User: The target is the protein with UniProt accession Q9W197.

Target sequence: RLRLQDIPALTQDHCRMRDPAEVERIINEFVIGGPERMQIVSDFDYTITKQRTEDGGAVPSSFGIFNACQSLPENFKAETDKLYHKYRPIEIDPHMPIAEKVQYMIEWWTKSGELTSGFPFDQSEIDQIASKYTHALRDRTHEFFADLQRLGIPTLVFSAGLGNSVVSVLRQANVLHPNVKVVSNFLQFRDGLLDGFQQPMIHTFNKNETVLNETSEYYDLVHTRDHIIVMGDSIGDADMASGVPASSHIMKIGFLFDHVEANMKKYMDTFDIVLVDDQTMDVPRTLLSLIEKQHKLNLE

Starting nanobody, numbered sequentially along the chain: DVQLVESGGGLVQAGGSLRLSCAASGFTFSDSYMYWGRQAPGKGREWVSGIYSGGGSTAYASSVKGRFTISRDNAKNTLYLQMNNLKPEDTALYYCAKEFGRLSDSYYDYWGQGTQVTVSS

Predicted structure:
Amino acid sequence: RLRLQDIPALTQDHCRMRDPAEVERIINEFVIGGPERMQIVSDFDYTITKQRTEDGGAVPSSFGIFNACQSLPENFKAETDKLYHKYRPIEIDPHMPIAEKVQYMIEWWTKSGELTSGFPFDQSEIDQIASKYTHALRDRTHEFFADLQRLGIPTLVFSAGLGNSVVSVLRQANVLHPNVKVVSNFLQFRDGLLDGFQQPMIHTFNKNETVLNETSEYYDLVHTRDHIIVMGDSIGDADMASGVPASSHIMKIGFLFDHVEANMKKYMDTFDIVLVDDQTMDVPRTLLSLIEKQHKLNLE
Amino acid sequence: DVQLVESGGGLVQAGGSLRLSCAASGFTFSDSYMYWGRQAPGKGREWVSGIYSGGGSTAYASSVKGRFTISRDNAKNTLYLQMNNLKPEDTALYYCAKEFGRLSDSYYDYWGQGTQVTVSS
Repeated sequence: RLRLQDIPALTQDHCRMRDPAEVERIINEFVIGGPERMQIVSDFDYTITKQRTEDGGAVPSSFGIFNACQSLPENFKAETDKLYHKYRPIEIDPHMPIAEKVQYMIEWWTKSGELTSGFPFDQSEIDQIASKYTHALRDRTHEFFADLQRLGIPTLVFSAGLGNSVVSVLRQANVLHPNVKVVSNFLQFRDGLLDGFQQPMIHTFNKNETVLNETSEYYDLVHTRDHIIVMGDSIGDADMASGVPASSHIMKIGFLFDHVEANMKKYMDTFDIVLVDDQTMDVPRTLLSLIEKQHKLNLE
Repeated sequence: DVQLVESGGGLVQAGGSLRLSCAASGFTFSDSYMYWGRQAPGKGREWVSGIYSGGGSTAYASSVKGRFTISRDNAKNTLYLQMNNLKPEDTALYYCAKEFGRLSDSYYDYWGQGTQVTVSS
């Protein structure tokens, strides 16, 4: 039975926990179950990608990659910026009820789809821009995804962003292995022109198993895997696995970068592990290593 | 079932050329983004080149750009990779891949078994 004090990665000052005993309990359940009961559900933007490069430069979101494409209409970025400034404060409002926020998220995506319609677009532009950011993944992301593949652990990259960008970055970084599934918002084309996004729309507050098809190949693979690691950088990411049975064990890892003092309490109330200013995959990787090595020792 | 069968690999001298083919079945080939990957001994899989369903939009890893050309024949359900000016570092198992169905229940990319390319110095 593992103790947190014997796991160096989890004892660092930037690694915060509301309930260390609960984290310890979940880790030991994961160890008992082994890799065969594991699944990963992770956001992409600022969860797999870094918030900042080593030289302090910005890392674009998946929509930021798309917005940088030169074949977009001249006013496209200005119009999408207007939508962002209108709806982003609503999305992150700590006091507005989620049910009310959902109506605004639907409105935001509807209007974004209208802006993203009626013109030709060369999808390979996304690939050209994305190639610049394959180096902006969290440190040890390659190792993390390689370990997941080796262990046969199904991995869902679940993004309310733009799936075209997500897939392009992951593929070009050579981490989009057979066990990795991307569920996100993808561009739709009609008669050679952009026609908004493929349905159903994914936003922060419906980013959970309710958008997954229960008859899908992925559902068949994961429905018996009741040990889940959830990774995200926003409060809404914590619920990405809410459709699993109540008997499931879920470890929620939150990456906190913005307004750390102001957000600390809310992140601590939401995530089991809060990683402050951590631009690595070291904690998730440590969990995988423990699950594999200690489970194997227990099977002697 | 999705099937991807690669062919055209072999042994070639540095500076030489090979043309890989991938016969596809079990899905609507003309609707799919297709790509080539490779795996050198002791290394992980590497994305090489991709092509969108219409065949006019292509992308290449920096290590092969200008030397490799991806193409597709939607009437024959076949993906191609023309490899010119081959280098010893191009030695790898080359595999054909189909992107997951974005509008379907299929959530995974599918890969073929691969065809070996060996470039001698």

All structures and all changes in binding are computational predictions, unconfirmed by measurement.

How does the first trial, G54->Y/G56->K/L103->K/D105->N in the binder, turn out?

Model: It scores just as poorly as the start. These mutations add an aromatic ring and positive charge across CDR2 and CDR3, but neither design settles into a reliable position on the target. The start remains the parent sequence.

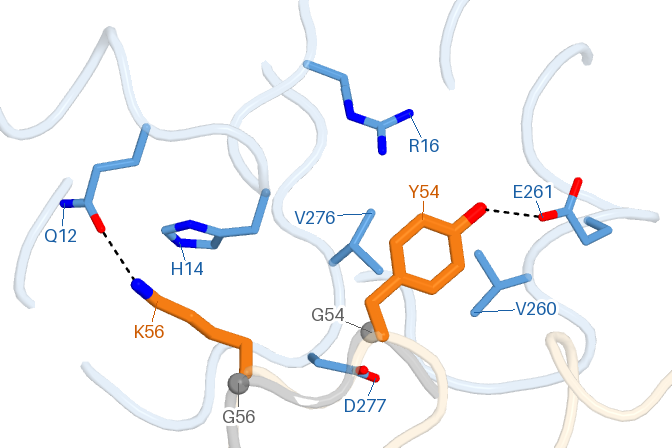
G54->Y/G56->K near target Q12, H14, R16 and E261, with the old binder laid onto the new pose, old side chains gray, new ones orange and target residues blue. These views use one predicted model apiece and draw its polar contacts as dashes; only those that persist from model to model count as bonds in the text.

User: What about G101->F/R102->G/D105->N, all in CDR3?

Model: This design is superior by the score and becomes the parent sequence. A defined interface appears: binder F101 rests against target F186, while binder N105 makes a backbone-to-backbone hydrogen bond with target S184 and also bonds to the backbone of P200. Binder G102 has no steady partner. Aromatic packing and a neutral amide plausibly suit this patch, though no single mutation can take the credit.

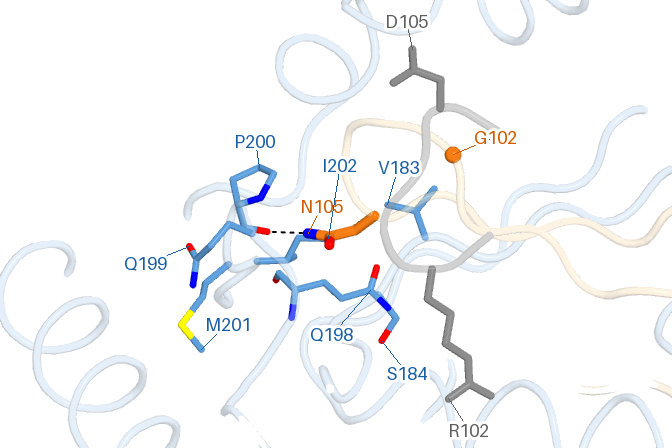
D105->N/R102->G near target S184, Q198 and P200, with the old binder laid onto the new pose.

User: And A59->Y/L103->Y?

Model: The pair is inferior by the score and is dropped. In the parent sequence, A59 in CDR2 lies against target D127, and L103 in CDR3 grazes target T215. With two tyrosines, the binder has no dependable placement, so contacts cannot show which is responsible.

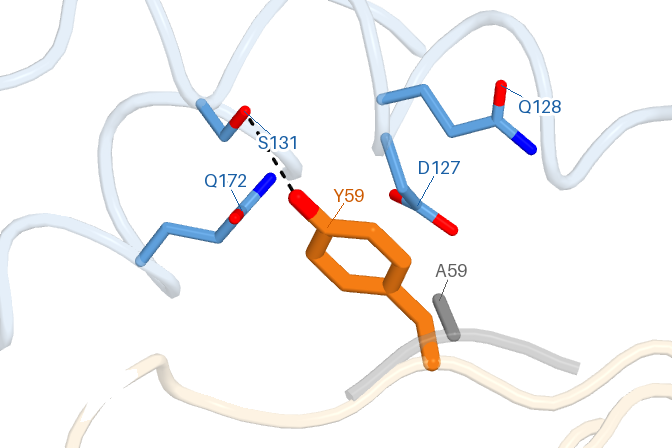
A59->Y beside target D127, Q128, S131 and Q172.

User: What happens with A59->Y/S104->T?

Model: By the score it is far inferior, so the parent sequence stays. Binder S104 in CDR3 only brushes target V183, P200, V211 and T215. Threonine adds just a methyl group, yet together with Y59 it leaves the complex uncertain, and the old contacts do not explain why.

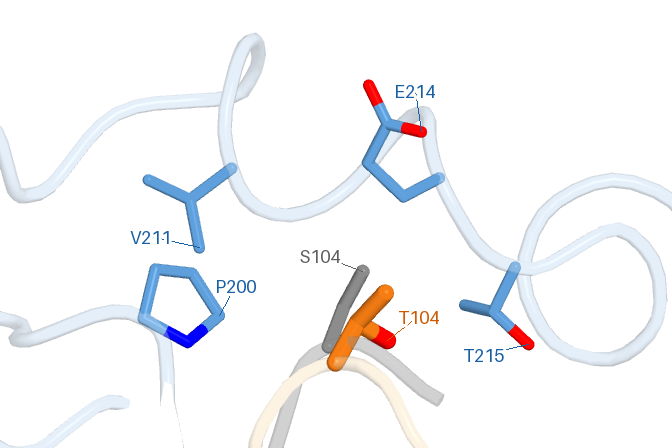
S104->T beside target P200, V211, E214 and T215.

User: How does A59->Y/L103->P/S106->T fare?

Model: It scores about level and is not kept. Binder Y59 reaches beyond target D127 to Q128 and hydrogen-bonds to S131. Binder T106 packs against target K181 and V183, which serine only skimmed, and P103, like leucine, grazes target T215. However, binder Y33 and Y52 lose hydrogen bonds to target R171 and D127, which may offset the gains.

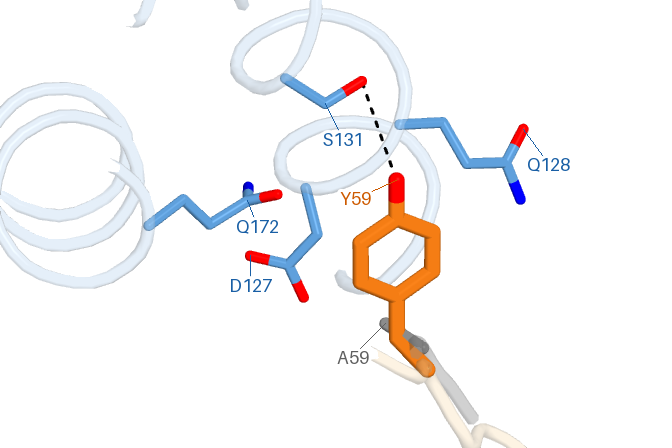
A59->Y with target D127, Q128, S131 and Q172.

User: What does S104->T/Y108->F do?

Model: The score hardly moves, and the parent sequence stands. Binder T104 packs against target P200 and E214 and hydrogen-bonds to T215 and the V211 backbone. In CDR3, F108 meets target K181 and E217, where tyrosine had no steady partner. Binder Y33 and A59 lose their links to target R171 and D127, so contacts seem to be traded between loops.

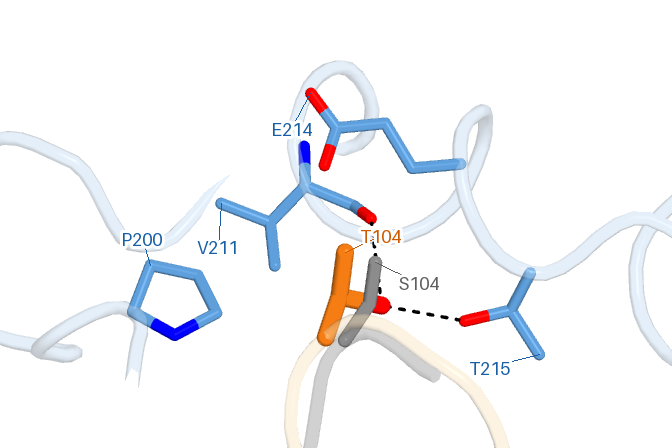
S104->T with target P200, V211, E214 and T215.

User: And A59->Y/S106->T?

Model: This pair is superior by the score and is carried forward. Binder Y59 again spans target D127 and Q128 and bonds to S131, while T106 sits against target V183. A long ring tipped with a hydroxyl probably suits that polar helix better than alanine does. The gain comes despite losing the salt bridge from binder E99 to target R171 and the backbone bond from binder N105 to target S184. Only L103->P separates this design from the earlier triple, so proline appears costly in that setting.

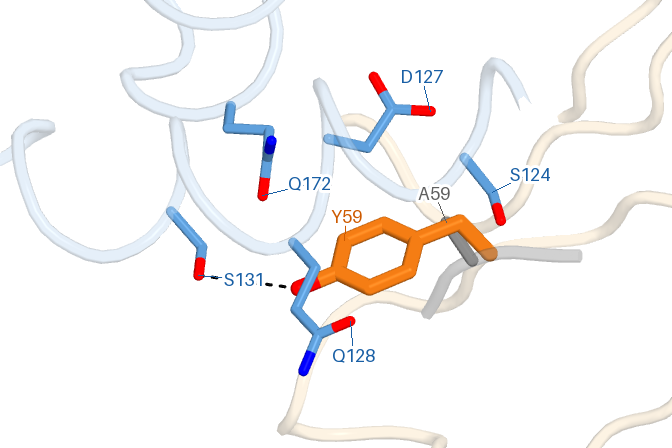
A59->Y near target S124, D127, Q128 and S131.

User: What comes of F100->S/L103->P/S104->T/Y108->F?

Model: The result is superior by the score, giving a new parent sequence. CDR3 rearranges around target E217, which binder F100 used to brush and the L103 backbone used to bond. Now binder P103 packs against it, and G102, T104 and T106 hydrogen-bond to it, T104 through both backbone and side chain. Binder S100 has no steady partner, F108 keeps tyrosine's contact with target K181, and N105 loses its bond to target P200. Surrounding a carboxylate with hydrogen-bond donors may explain the combined gain.

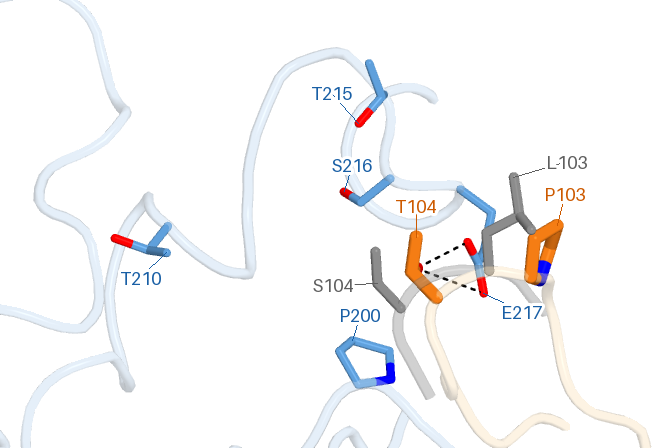
S104->T/L103->P near target P200, T215, S216 and E217.

User: How about F101->W/P103->K?

Model: It is roughly tied by the score and is set aside. Binder W101 covers target F186 as phenylalanine did, suggesting that either ring fits. The K103 backbone bonds to target E217, and binder D109 gains a salt bridge with target R171, but binder G102 and T104 give up their bonds to E217.

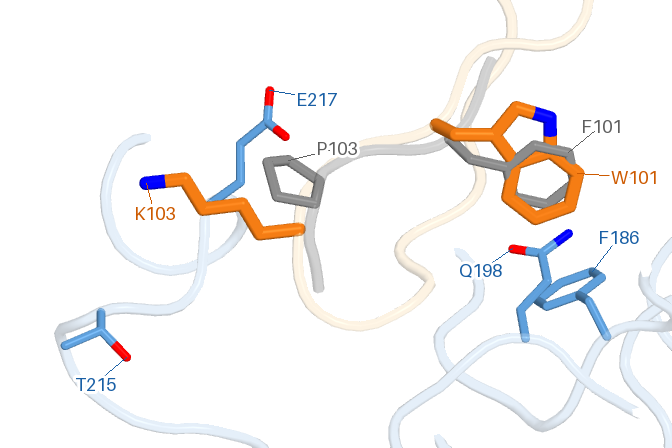
P103->K/F101->W beside target F186, Q198, T215 and E217.

User: And F101->T/G102->N/T104->R?

Model: That design is far inferior by the score and is discarded. No reliable complex is predicted. The mutations remove the ring facing target F186 and replace two small residues bonded to target E217 with larger ones. Lost packing, crowding or reduced loop flexibility could each contribute.

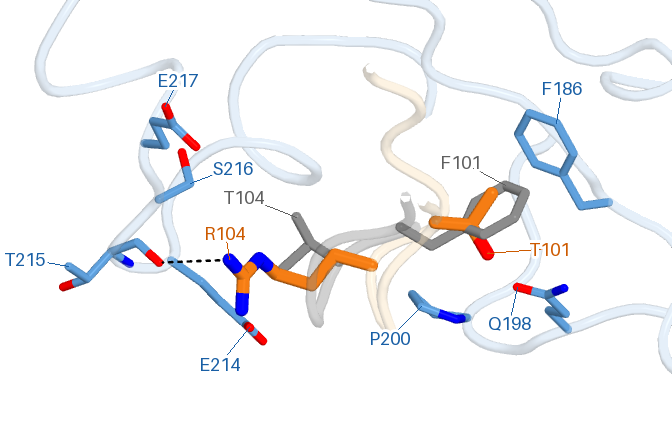
T104->R/F101->T near target F186, P200, S216 and E217.

User: What does P103->K do alone?

Model: It leaves the score essentially unchanged, so proline stays. Lysine only skims target T215 and E217, forming no salt bridge despite the nearby acid. Binder G102 and T104 lose their bonds to E217, while N105 regains its bond to the target P200 backbone, perhaps in compensation.

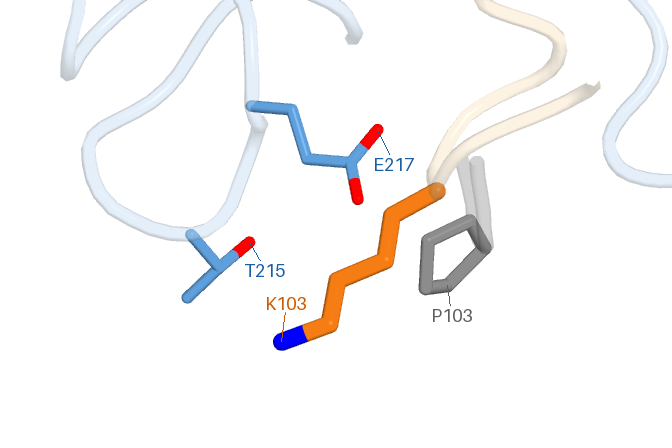
P103->K beside target T215 and E217.

User: And G54->Y alone?

Model: Tyrosine is superior by the score and joins the parent sequence. Glycine at this CDR2 position had no lasting contact, whereas the ring lies against target F189 and G192, probably burying more nonpolar surface. The same mutation brought no benefit in the first trial's combination, so it may need an interface already established elsewhere.

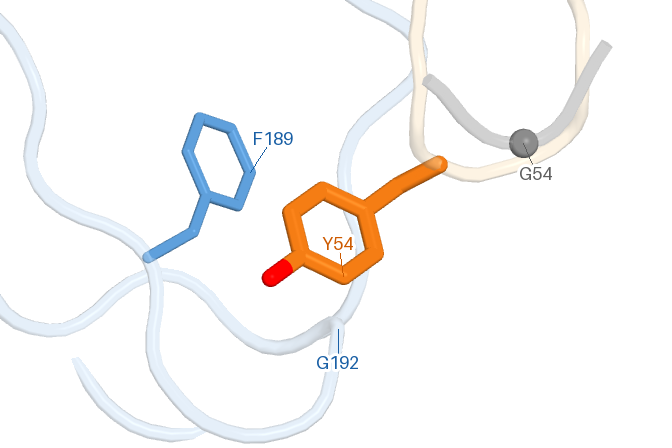
G54->Y beside target F189 and G192, with the old binder laid onto the new pose.

User: What about Y54->G/S62->D/P103->K?

Model: Slightly inferior by the score, it is not adopted. Returning to glycine removes the packing against target F189 and G192, a likely cause given the previous trial. Binder framework position 62 has no steady contact either way. Binder K103 brushes target E214, where proline in this parent sequence has no partner.

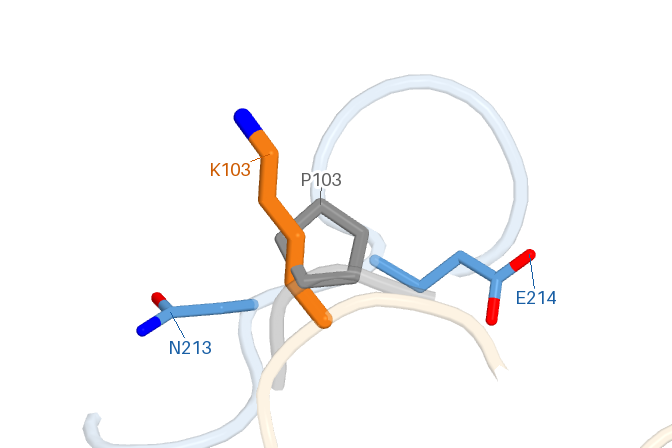
P103->K beside target N213 and E214.

User: How does P103->K/Y110->S compare?

Model: The score is about the same, and the parent sequence holds. The binder's K103 backbone bonds to target E217, and T104 gains contacts with target P200 and E214. CDR3 position 110 stays out of contact. Binder Y54 comes away from target F189 and G192, a loss that the CDR3 gains may balance.

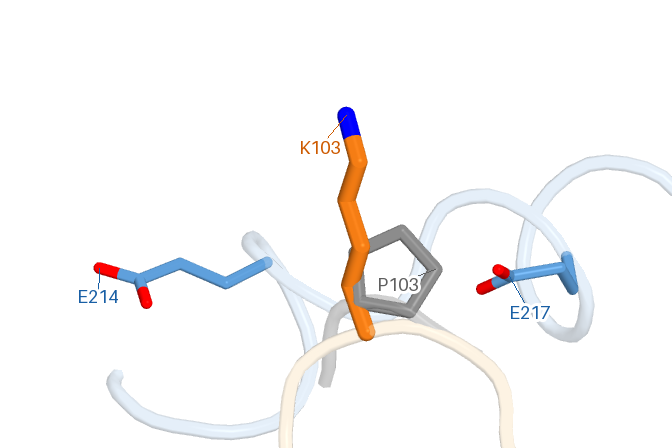
P103->K beside target E214 and E217.

User: And Y54->H/K98->A/P103->K/F108->W?

Model: This set is slightly superior by the score and becomes the parent sequence. The binder's smaller H54 ring keeps target F189 but loses G192, and W108 lies against target E217, whereas phenylalanine met K181. Binder K103 grazes target E214 and T215, and CDR3 position 98 has no steady contact before or after. Binder T104 and N105 gain packing with target V211 and Q198, respectively. The small benefit cannot be assigned to one mutation.

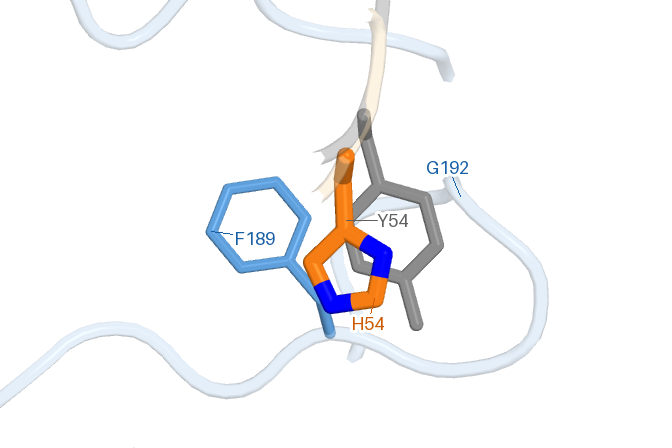
Y54->H beside target F189 and G192.

User: What happens with Y33->W/Y35->W in CDR1?

Model: By the score it is far inferior, and both tyrosines stay. The tryptophans still lie against target R171, and W33 also reaches target D127. Nearby, new hydrogen bonds form, but binder W47, Y52 and Y59 lose packing with target Q172, D127 and Q128, respectively. The bulkier rings may disturb the fit along these helices, though the contacts alone do not account for so large a drop.

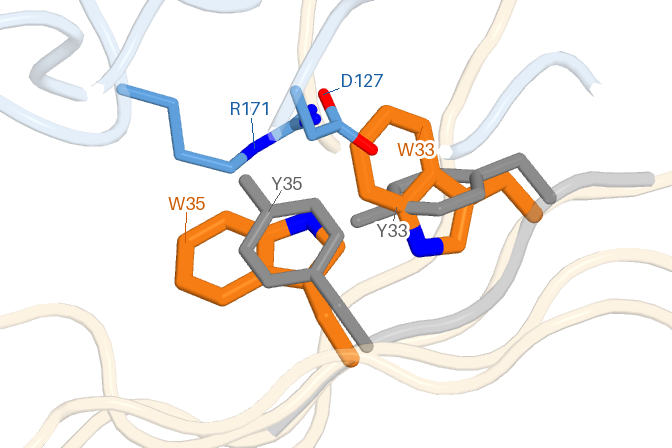
Y33->W/Y35->W beside target D127 and R171.

User: Which design is best overall?

Model: The parent sequence produced by Y54->H/K98->A/P103->K/F108->W. It is far superior to the start by the score, and its interface is predicted with confidence.

Its sequence: DVQLVESGGGLVQAGGSLRLSCAASGFTFSDSYMYWGRQAPGKGREWVSGIYSHGGSTYYASSVKGRFTISRDNAKNTLYLQMNNLKPEDTALYYCAAESFGKTNTYWDYWGQGTQVTVSS

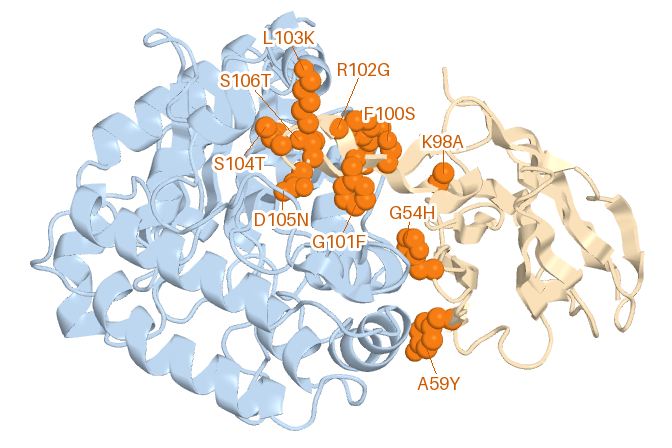
The whole final complex, with the target pale blue, the binder pale orange and side chains that differ from the start as orange spheres.

User: What does this target want from a binder?

Model: The predictions favor aromatic side chains along the target's helices: binder Y33, Y35 and W47 around target R171, with Y52 and Y59 both packing and hydrogen-bonding along the target stretch from Q123 to S131. They also favor a ring at binder 101, phenylalanine or tryptophan, against target F186, and one at binder 54, tyrosine or histidine, against target F189.

In CDR3, they favor compact polar residues at 104 to 106. T104 bonds to target T215, N105 to the backbone of target Q198 and P200, and T106 packs against target K181 and V183. Next to them, binder Y107, never varied here, pairs with the backbone of target V182 and bonds to R171, while binder W108 covers target E217.

The predictions disfavor enlarging binder 33 and 35 together, or removing the ring at 101 while enlarging 102 and 104. Lysine at 103 offers no predicted gain alone, despite the acidic target residues nearby. Combinations matter throughout: Y59 and T104 each appear in both superior and inferior designs, so a new contact has to be weighed against what shifts elsewhere.